# Reading an antibody interface with a copper chaperone

The target is a copper chaperone from Sinomicrobium, and the sequence used may be a single domain of it. The binder is an antibody Fv, made of a heavy and a light variable domain.

Target sequence: MKKEIPAIVEIFRTDITDPVRADICALVLSRHFPHAGIDFDLEDTDHILRIEDSDIDPEGIISVLKSMGITGDLL

Starting design: VH: QVQLKESGPGLVAPSQSLSITCTVSGFSLSLAYHHWVRQPPGKGLEWLGMMFIMGRPGYNSALKSRLSISKDNSKSQVFLKMNSLQTDDTAMYYCASGYYEYLVTMEYWGQGTSVTVSS VL: DIVMTQSPSSLAMSVGQKVTMNCKSSQSLFNDEYEDEWLAWYQQKPGQSPKLLIYFASDRYSGVPDRFIGSGSGTDFTLTISSVEAEDLADYFCQQSYGSPHTFGGGTKVEIK

Modelled complex:
């Protein structure tokens, strides 16, 4: 029996302020999570990272951010 | 071997639109930043805009209302469209690209395509 | 916009002489997140496209001869050619990529006597 898994959205606060760094971060995340929708809102005071996927590992996201020297907190 | 080649119309009438295609070989568009730069005859370089890796354009604010930059990774092509051309838009138009490890620096440049705006 | 000012606008040197050219930005180009200066130098020989020489103010791009030396920080940057050669006849441009638009300096024309 096949089940369709609905998309999940997780929101992270980051310390990214530079749009080039955000773009590289999105590239790295997309290689680790190839089906994820990835979007930044750097104008938000929390420098928001939005991840949309059928299954999300928030600890995995935070670990990838940390490997790039980026602080990320699940909101 | 990396190669970038611009293809444009050469001559454009005032008030018309410019479309230039940059065809890239030996290089993955999906891992690189792409830029458009122009150079009026005998003058310096003007950055027009860029295409971020994840598909968002960035534009020179002085020209933003007239510019559109896009890419097609499957065709290895980057596109520039500029509207409402005037004679002072006459220039050599370059595409340039670089792998993200060099951030937004322009590792590779096309040969340029000359665009003259004249009636 | 970040204004990039280059000096001198032109110079002429004999082969073997040291060439020094300067680039000044209207604000600091140090990117705190990368801890680097987002300043690059490009060479444009007559009739040719620009070519990357230096990135991050001081790092030589692959294949660039050791005689090309980038230095400086903050708002003040220098490109030095330690012993100029005939093939170094070119216009030299600095460019900042710290902020949009990614502006170029006006260039320094190097001629060989």
């Amino acid at each position: 029996m096949k089940k369709e898994i609905p998309a999940i959205v997780e929101i992270f606060r980051t310390d990214i302020t530079d749009p080039v760094r955000a773009d590289i971060c999105a590239l790295v995340l997309s290689r680790h999570f190839p089906h994820a929708g990835i979007d930044f809102d750097l104008e938000d005071t929390d420098h928001i990272l939005r991840i949309e996927d059928s299954d999300i590992d928030p600890e995995g996201i935070i670990s990838v951010l940390k490997s790039m020297g980026i602080t990320g907190d699940l909101l | 071997q990396v190669q970038l080649k611009e293809s444009g119309p050469g001559l454009v009438a005032p008030s018309q639109s410019l479309s230039i295609t940059c065809t890239v070989s030996g290089f993955s568009l999906s891992l690189a930043y792409h830029h458009w730069v122009r150079q009026p005859p005998g003058k310096g370089l003007e950055w027009l805009g860029m295409m971020f890796i994840m598909g968002r354009p960035g534009y020179n604010s002085a020209l933003k209302s007239r510019l559109s930059i896009s890419k097609d990774n499957s065709k290895s092509q980057v596109f520039l469209k500029m509207n409402s051309l005037q004679t002072d838009d006459t220039a050599m138009y370059y595409c340039a690209s670089g792998y993200y490890e060099y951030l937004v620096t322009m590792e590779y440049w096309g040969q340029g395509t000359s665009v003259t705006v004249s009636s | 916009d970040i204004v990039m000012t280059q000096s001198p606008s032109s110079l002429a040197m004999s082969v073997g002489q040291k060439v020094t050219m300067n680039c000044k930005s209207s604000q600091s180009l140090f990117n705190d997140e990368y801890e680097d200066e987002w300043l690059a130098w490009y060479q444009q020989k007559p009739g040719q496209s620009p070519k990357l020489l230096i990135y991050f103010a001081s790092d030589r791009y692959s294949g660039v001869p050791d005689r090309f030396i980038g230095s400086g920080s903050g708002t003040d940057f220098t490109l030095t050619i330690s012993s100029v050669e005939a093939e170094d006849l070119a216009d030299y441009f600095c460019q900042q990529s710290y902020g949009s638009p990614h502006t170029f300096g006006g260039g320094t024309k190097v001629e060989i006597k």

The site consists of a loop, D15 to D18, and the helical stretch after it, P19 to R31. It mixes charged residues (D18, R21, D23) with nonpolar ones (P19, V20, I24, A26, L27). Target residues carry no prefix, while binder residues are marked H: for heavy and L: for light, numbered sequentially along each chain and not by an antibody scheme.

Every structure and every verdict on binding here comes from prediction, with nothing measured. Each trial is made on the running best and compared with it.

## Trial 1: L:E33D

Q: L:E33, in CDR-L1, hydrogen-bonds to the T17 side chain and the backbone of T17 and D18, and forms a salt bridge with R21. What happens when it is shortened to aspartate?

A: Predicted binding is essentially unchanged, and the starting design remains the running best. Aspartate keeps the salt bridge and the bond to the T17 side chain, though the backbone bonds go, as does a salt bridge elsewhere between H:R56 and D39. The retained carboxylate probably does the essential work.

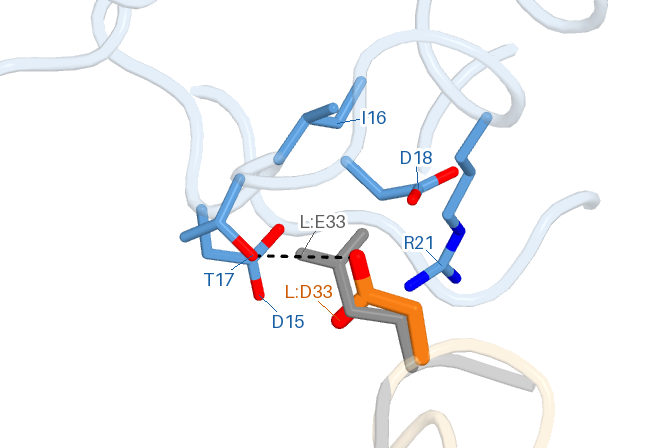
L:E33D beside T17, D18 and R21, with the old side chain in gray, the new one in orange and target residues in blue. Throughout, dashed lines are the polar contacts of just the one model drawn; the description keeps to bonds found in a majority of the models.

## Trial 2: H:Y33F

Q: H:Y33, in CDR-H1, lies against D23 and hydrogen-bonds to it. How does the design fare without the hydroxyl?

A: Predicted binding is improved, and H:Y33F joins the running best. The hydrogen bond is gone, along with the H:R56 salt bridge, but the ring now touches V20 and I24 as well as D23. A purely nonpolar ring seems to suit this greasy part of the helix better.

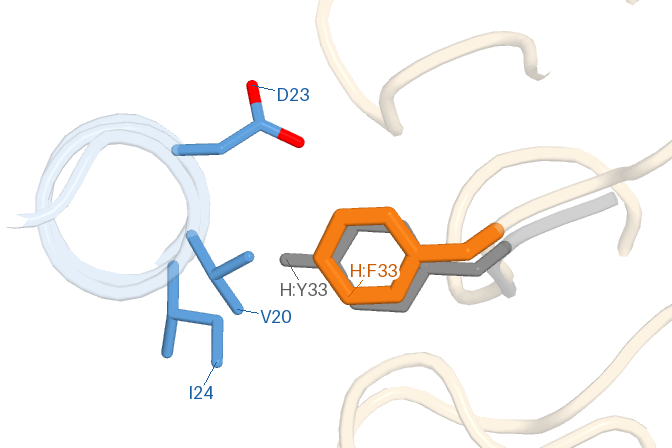
H:Y33F with V20, D23 and I24.

## Trial 3: L:E33V

Q: Return to L:E33, with its hydrogen bonds to the target loop and its salt bridge to R21. What does valine do here?

A: It reduces predicted binding and is dropped. Valine merely rests against R21, and nearby L:N31 loses its hydrogen bond to D18. A hydrocarbon side chain can neither accept hydrogen bonds nor pair with arginine, which likely explains why it falls short where aspartate held level.

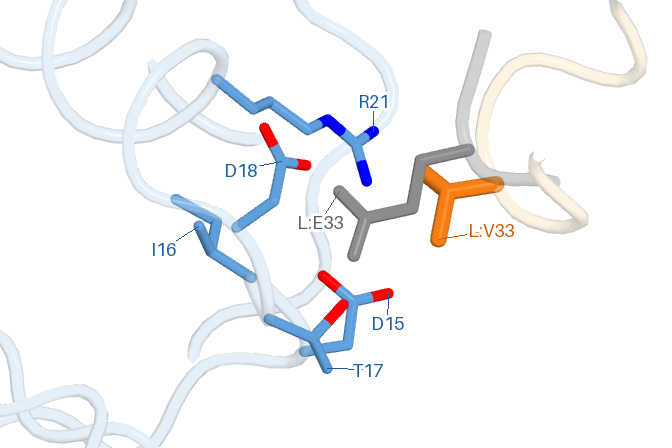
L:E33V next to T17, D18 and R21.

## Trial 4: L:N31Y

Q: L:N31, also in CDR-L1, hydrogen-bonds to D18. What follows if a tyrosine takes its place?

A: Predicted binding is reduced, so asparagine stays. The ring contacts D18 without bonding to it, and L:E33 loses part of its hold on T17 and D18. The larger residue may disturb the close fit between the two loops.

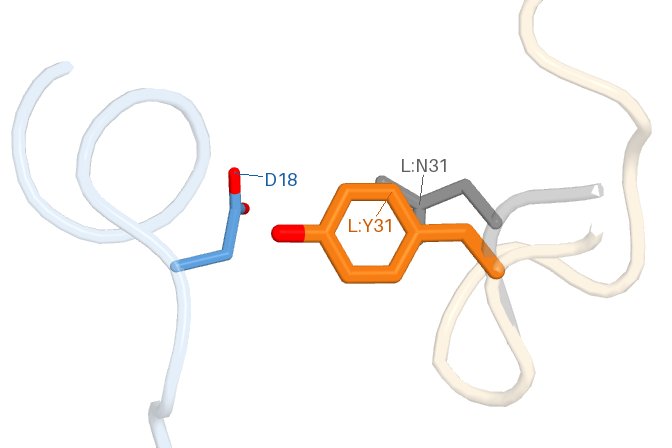
L:N31Y and target residue D18.

## Trial 5: H:I53T and L:E33D

Q: H:I53, in CDR-H2, touches L27 and bonds to D23 through its backbone, while L:E33 engages T17, D18 and R21. What comes of putting threonine at the first and aspartate at the second?

A: Together they improve predicted binding, and both are carried forward. Threonine keeps the earlier contacts and adds a side-chain hydrogen bond to D23. Aspartate keeps the salt bridge and, this time, the backbone bonds too. The new hydroxyl is a plausible source of the gain, since L:E33D alone was neutral. But that was on an earlier design, and H:I53T is never tried alone, so the credit stays with the pair.

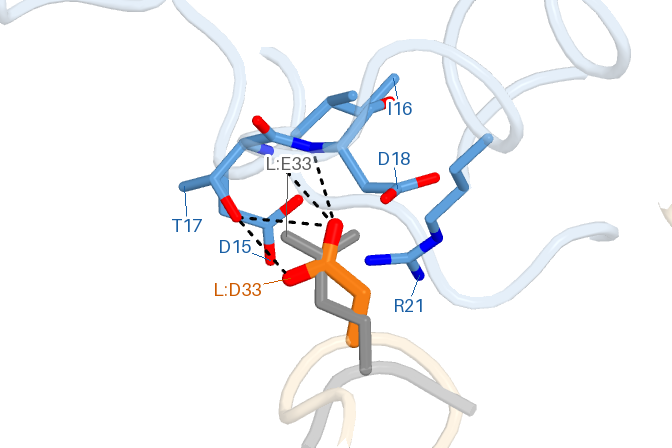
L:E33D with the target loop from D15 to D18, and R21.

## Trial 6: L:W38R

Q: L:W38, in CDR-L1, sits against V20. What is the effect of exchanging this large aromatic for arginine?

A: The result is improved predicted binding, and L:W38R enters the running best. Arginine gives up the V20 contact and forms a salt bridge with D18. Pairing with that acid is apparently worth more, perhaps because several heavy-chain residues already cover V20.

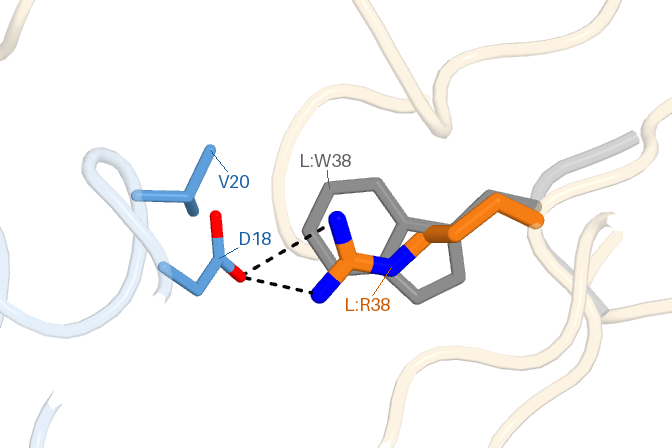
L:W38R with D18 and V20.

## Trial 7: H:L103F and H:V104R

Q: H:L103 and H:V104, in CDR-H3, both touch V20. What if they become phenylalanine and arginine?

A: Predicted binding is greatly reduced, and neither change is kept. The complex can no longer be modelled with confidence, so there are no new contacts to read. Extra bulk or a charge beside nonpolar V20 could be responsible, but the two changes cannot be separated.

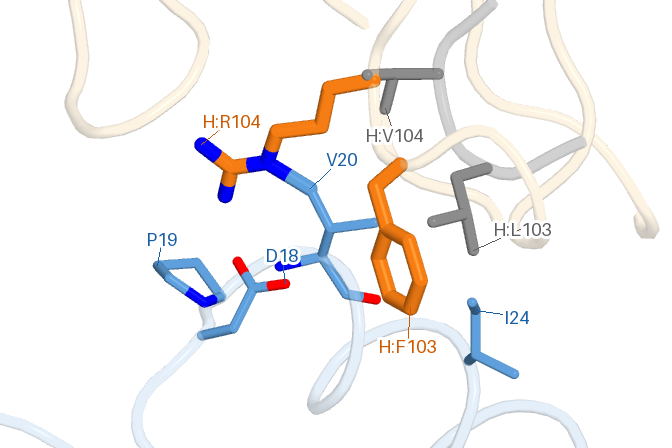
H:L103F and H:V104R near D18, P19, V20 and I24.

## Trial 8: H:L103N

Q: Now take H:L103 alone, with its contact to V20. How does asparagine, similar in size but polar, compare?

A: With asparagine, predicted binding is reduced, and leucine stays. The amide only grazes V20 and I24. L:Y34 gains a hydrogen bond to the R21 backbone, but L:R38 loses its salt bridge to D18. An amide is probably a poor partner for these hydrocarbon side chains.

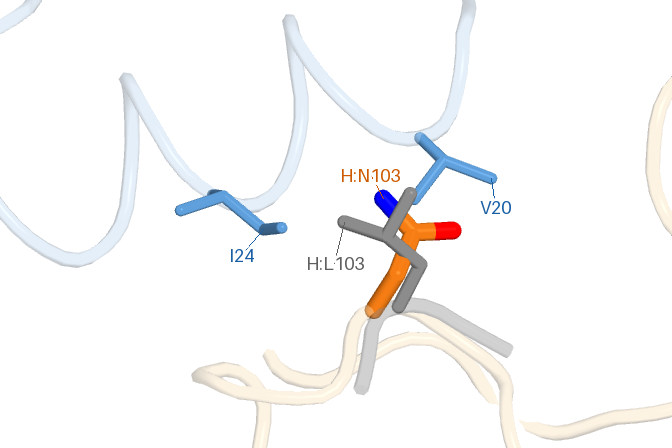
H:L103N facing V20 and I24.

## Trial 9: H:L103Q

Q: Glutamine carries the same amide on a longer arm. What happens when it replaces H:L103 against V20?

A: Again predicted binding is reduced, and the change is discarded. Glutamine also makes only faint contact with V20 and I24, this time with no losses elsewhere. The two amides together suggest that leucine's nonpolar contact matters in itself.

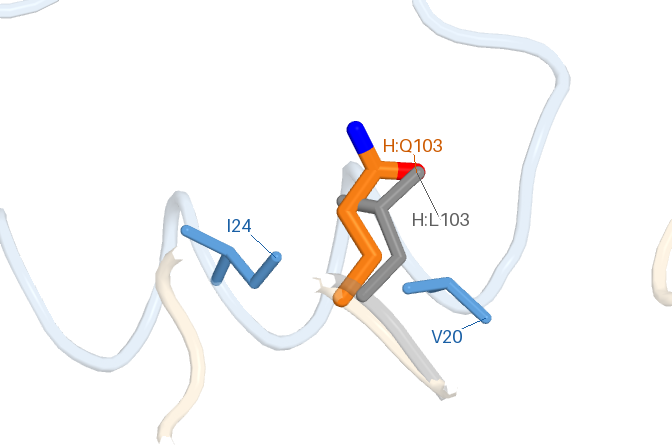
H:L103Q facing V20 and I24.

## Trial 10: H:F52W

Q: H:F52, in CDR-H2, lies across P19, V20 and D23. What does the larger ring system of tryptophan bring?

A: It brings a large reduction in predicted binding, so phenylalanine remains. Tryptophan touches the same residues, but H:F33 and H:M54 both lose their packing against D23. The indole may push its neighbors off the helix, although the contacts only partly explain so large a drop.

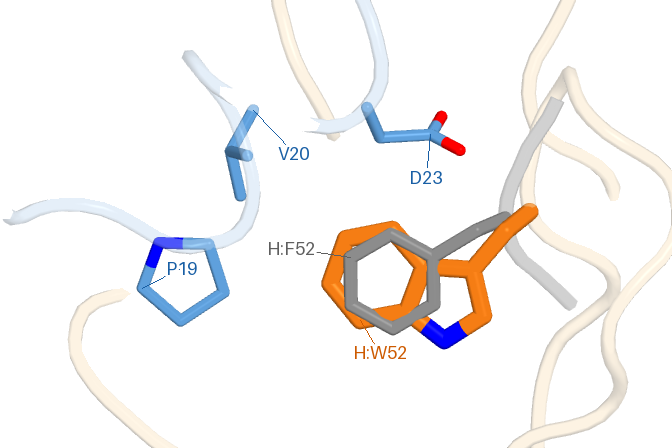
H:F52W against P19, V20 and D23.

## Trial 11: L:N31G

Q: L:N31 still hydrogen-bonds to D18. What if glycine removes the side chain altogether?

A: Predicted binding is reduced, and the running best stands. Glycine makes no lasting contact, and the negative charge of L:D33 now lies close to that of D18. Tyrosine and glycine both forfeit the hydrogen bond, which suggests that asparagine is useful for that bond, and perhaps for keeping the acids apart.

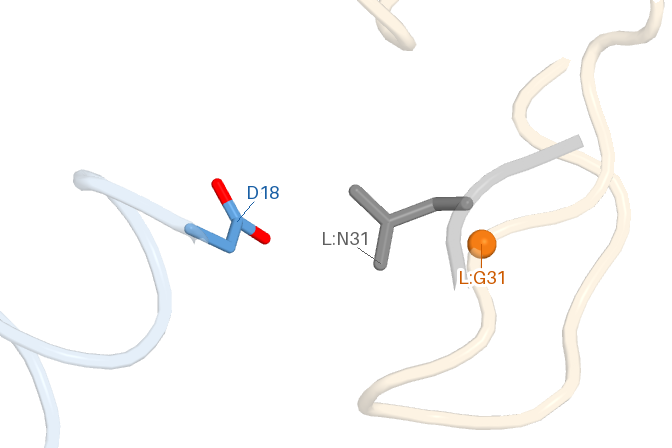
L:N31G near D18.

## Trial 12: H:Y102L and L:Y34F

Q: H:Y102, in CDR-H3, has no consistent contact with the target, and L:Y34, in CDR-L1, leans on R21. How do leucine and phenylalanine fare in their places?

A: The pair leaves predicted binding about unchanged and is not adopted. Leucine likewise stays clear of the target, and phenylalanine still leans on R21. The L:Y34 hydroxyl seems to contribute little in this design.

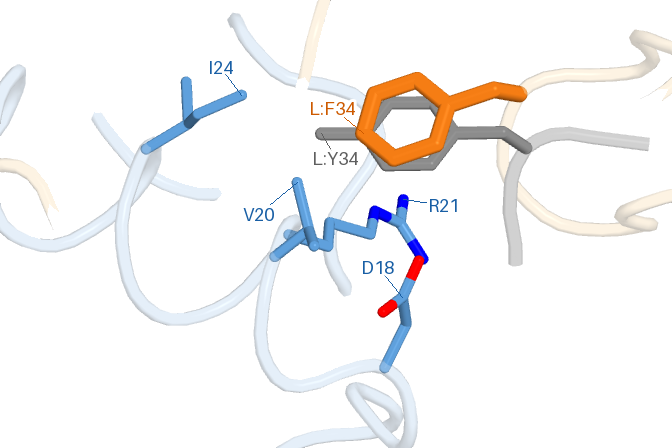
L:Y34F with D18, V20, R21 and I24.

## Trial 13: H:F52W and L:Y34F

Q: H:F52 covers P19, V20 and D23, and L:Y34 touches R21. What happens with tryptophan at the first and phenylalanine at the second?

A: Predicted binding is sharply reduced, and both are set aside. L:F34 reaches V20 as well as R21, and H:L31 picks up R31. Tryptophan keeps the contacts of H:F52, but H:M54 again loses its packing on D23. Since H:F52W caused a similar fall alone, it is the likely cause here.

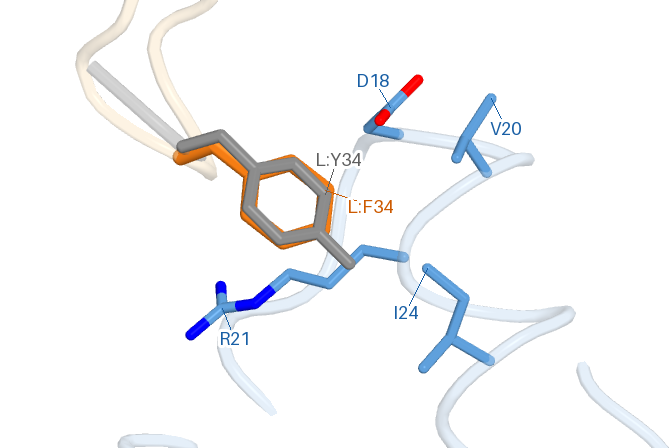
L:Y34F shown among D18, V20, R21 and I24.

## Trial 14: H:Y100L

Q: H:Y100, in CDR-H3, rests on I24 and L27. Both are aliphatic, so how does leucine compare as their partner?

A: Leucine reduces predicted binding and is not retained. It scarcely reaches either residue. Although L:D33 gains contact with I16, H:L31 leaves L27, and H:F33 and H:M54 stop packing on D23. Tyrosine's long, broad side chain probably helps seat the heavy chain on the helix.

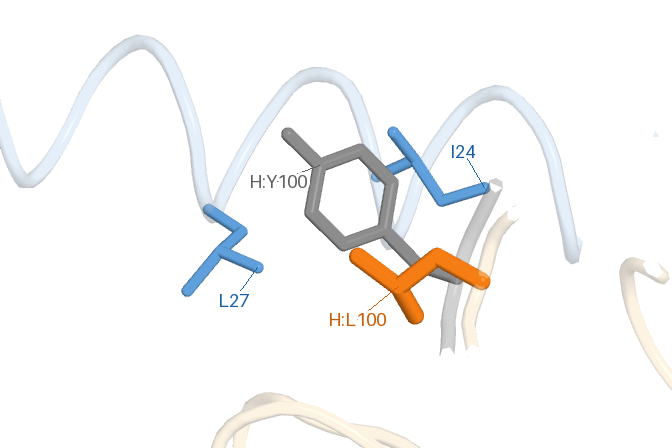
H:Y100L with I24 and L27.

## Trial 15: H:F33W

Q: H:F33 contacts V20, D23 and I24. What does tryptophan do in this spot?

A: Predicted binding is greatly reduced, and phenylalanine stays. No reliable binding arrangement emerges, so contacts offer no explanation. With phenylalanine ahead of both tyrosine and tryptophan, a fair inference is a snug space that suits a plain single ring.

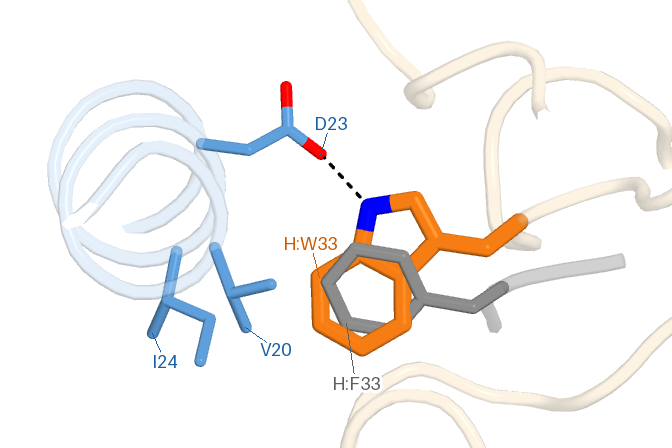
H:F33W near V20, D23 and I24.

## Trial 16: H:L29I and H:T53L

Q: H:L29, in CDR-H1, makes no regular target contact. H:T53 bonds to D23 through both backbone and side chain, and touches L27. What follows from isoleucine at the first and leucine at the second?

A: Predicted binding is roughly unchanged, so the running best keeps its place. Isoleucine stays off the target. Leucine loses the side-chain bond, keeps the backbone one, and packs against D23, I24 and L27. Meanwhile H:L31 loses L27, and H:M54 its packing on D23. The gains and losses may simply cancel.

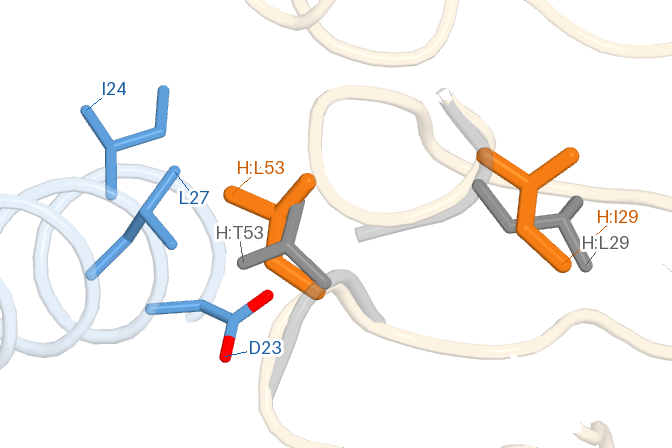
H:T53L and H:L29I, with D23, I24 and L27.

## Trial 17: H:T53L and L:D59N

Q: Here H:T53, the partner of D23 and L27, becomes leucine while L:D59, a CDR-L2 residue with no stable target contact, becomes asparagine. What is the result?

A: This combination reduces predicted binding and is not kept. Leucine makes the same contacts as in trial 16, with the same losses nearby, and H:F52 also comes away from V20. L:N59 remains out of contact. The contacts do not settle which change is responsible.

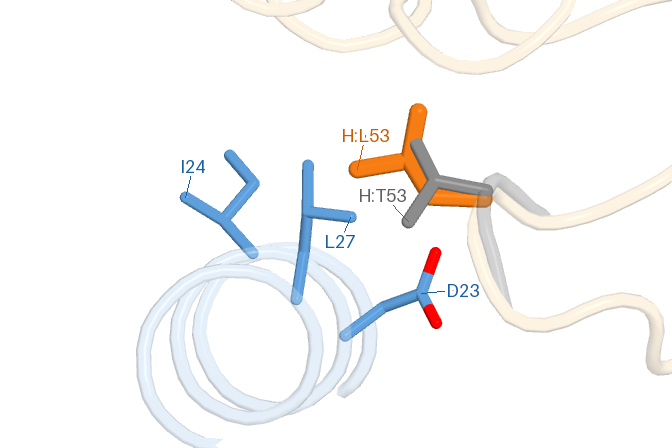
H:T53L with D23, I24 and L27.

## Trial 18: H:Y100F and L:D33N

Q: H:Y100 lies on I24 and L27, and L:D33 bonds to T17 and D18 and pairs with R21. What happens if one loses its hydroxyl and the other its charge?

A: Predicted binding is strongly reduced, and neither change is carried forward. Phenylalanine keeps both contacts, whereas asparagine loses the hydrogen bonds and the salt bridge and only touches R21. That points toward the missing carboxylate, as with valine in trial 3, though neither change is tested alone.

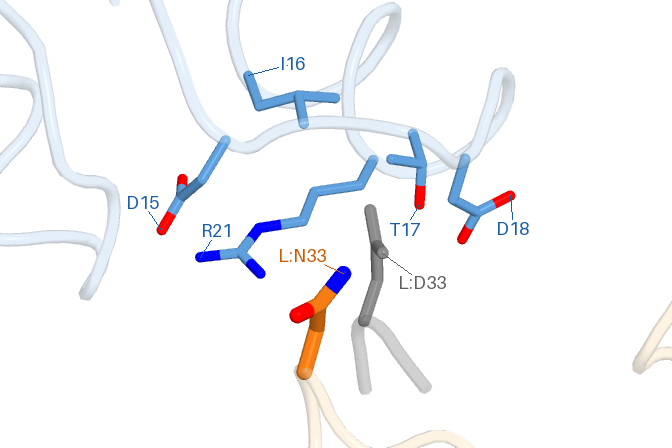
L:D33N beside T17, D18 and R21.

## The final design

The best design overall is the one reached in trial 6, carrying H:Y33F, H:I53T, L:E33D and L:W38R. Its predicted binding is greatly improved over the start, and its modelled interface is moderately confident.

Final design: VH: QVQLKESGPGLVAPSQSLSITCTVSGFSLSLAFHHWVRQPPGKGLEWLGMMFTMGRPGYNSALKSRLSISKDNSKSQVFLKMNSLQTDDTAMYYCASGYYEYLVTMEYWGQGTSVTVSS VL: DIVMTQSPSSLAMSVGQKVTMNCKSSQSLFNDDYEDERLAWYQQKPGQSPKLLIYFASDRYSGVPDRFIGSGSGTDFTLTISSVEAEDLADYFCQQSYGSPHTFGGGTKVEIK

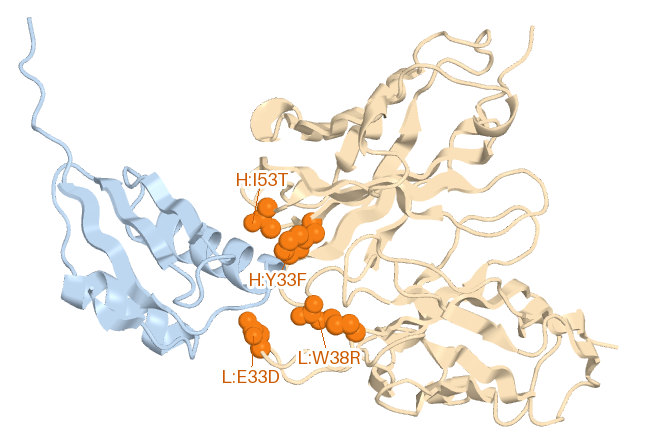
The final complex, with the target in pale blue, the binder in pale orange and the side chains that differ from the start as orange spheres.

## What this target wants from a binder

On the helix, the predictions favor well-fitted nonpolar side chains from the heavy chain. These are phenylalanine at H:33 and H:52, leucine and valine at H:103 and H:104 against V20, and tyrosine at H:100 over I24 and L27. The backbones of H:53 and H:54 bond to D23. Threonine at H:53 adds a further bond, though the evidence for needing it is mixed.

Around the loop, they favor complementary polar groups from the light chain: an acid at L:33 for T17, the loop backbone and R21, asparagine at L:31 for D18, and arginine at L:38 to pair with D18's charge.

They count against tryptophan at H:33 or H:52, amides at H:103, leucine at H:100, the combination of H:L103F and H:V104R, and changes that give up the L:33 carboxylate or the L:31 hydrogen bond.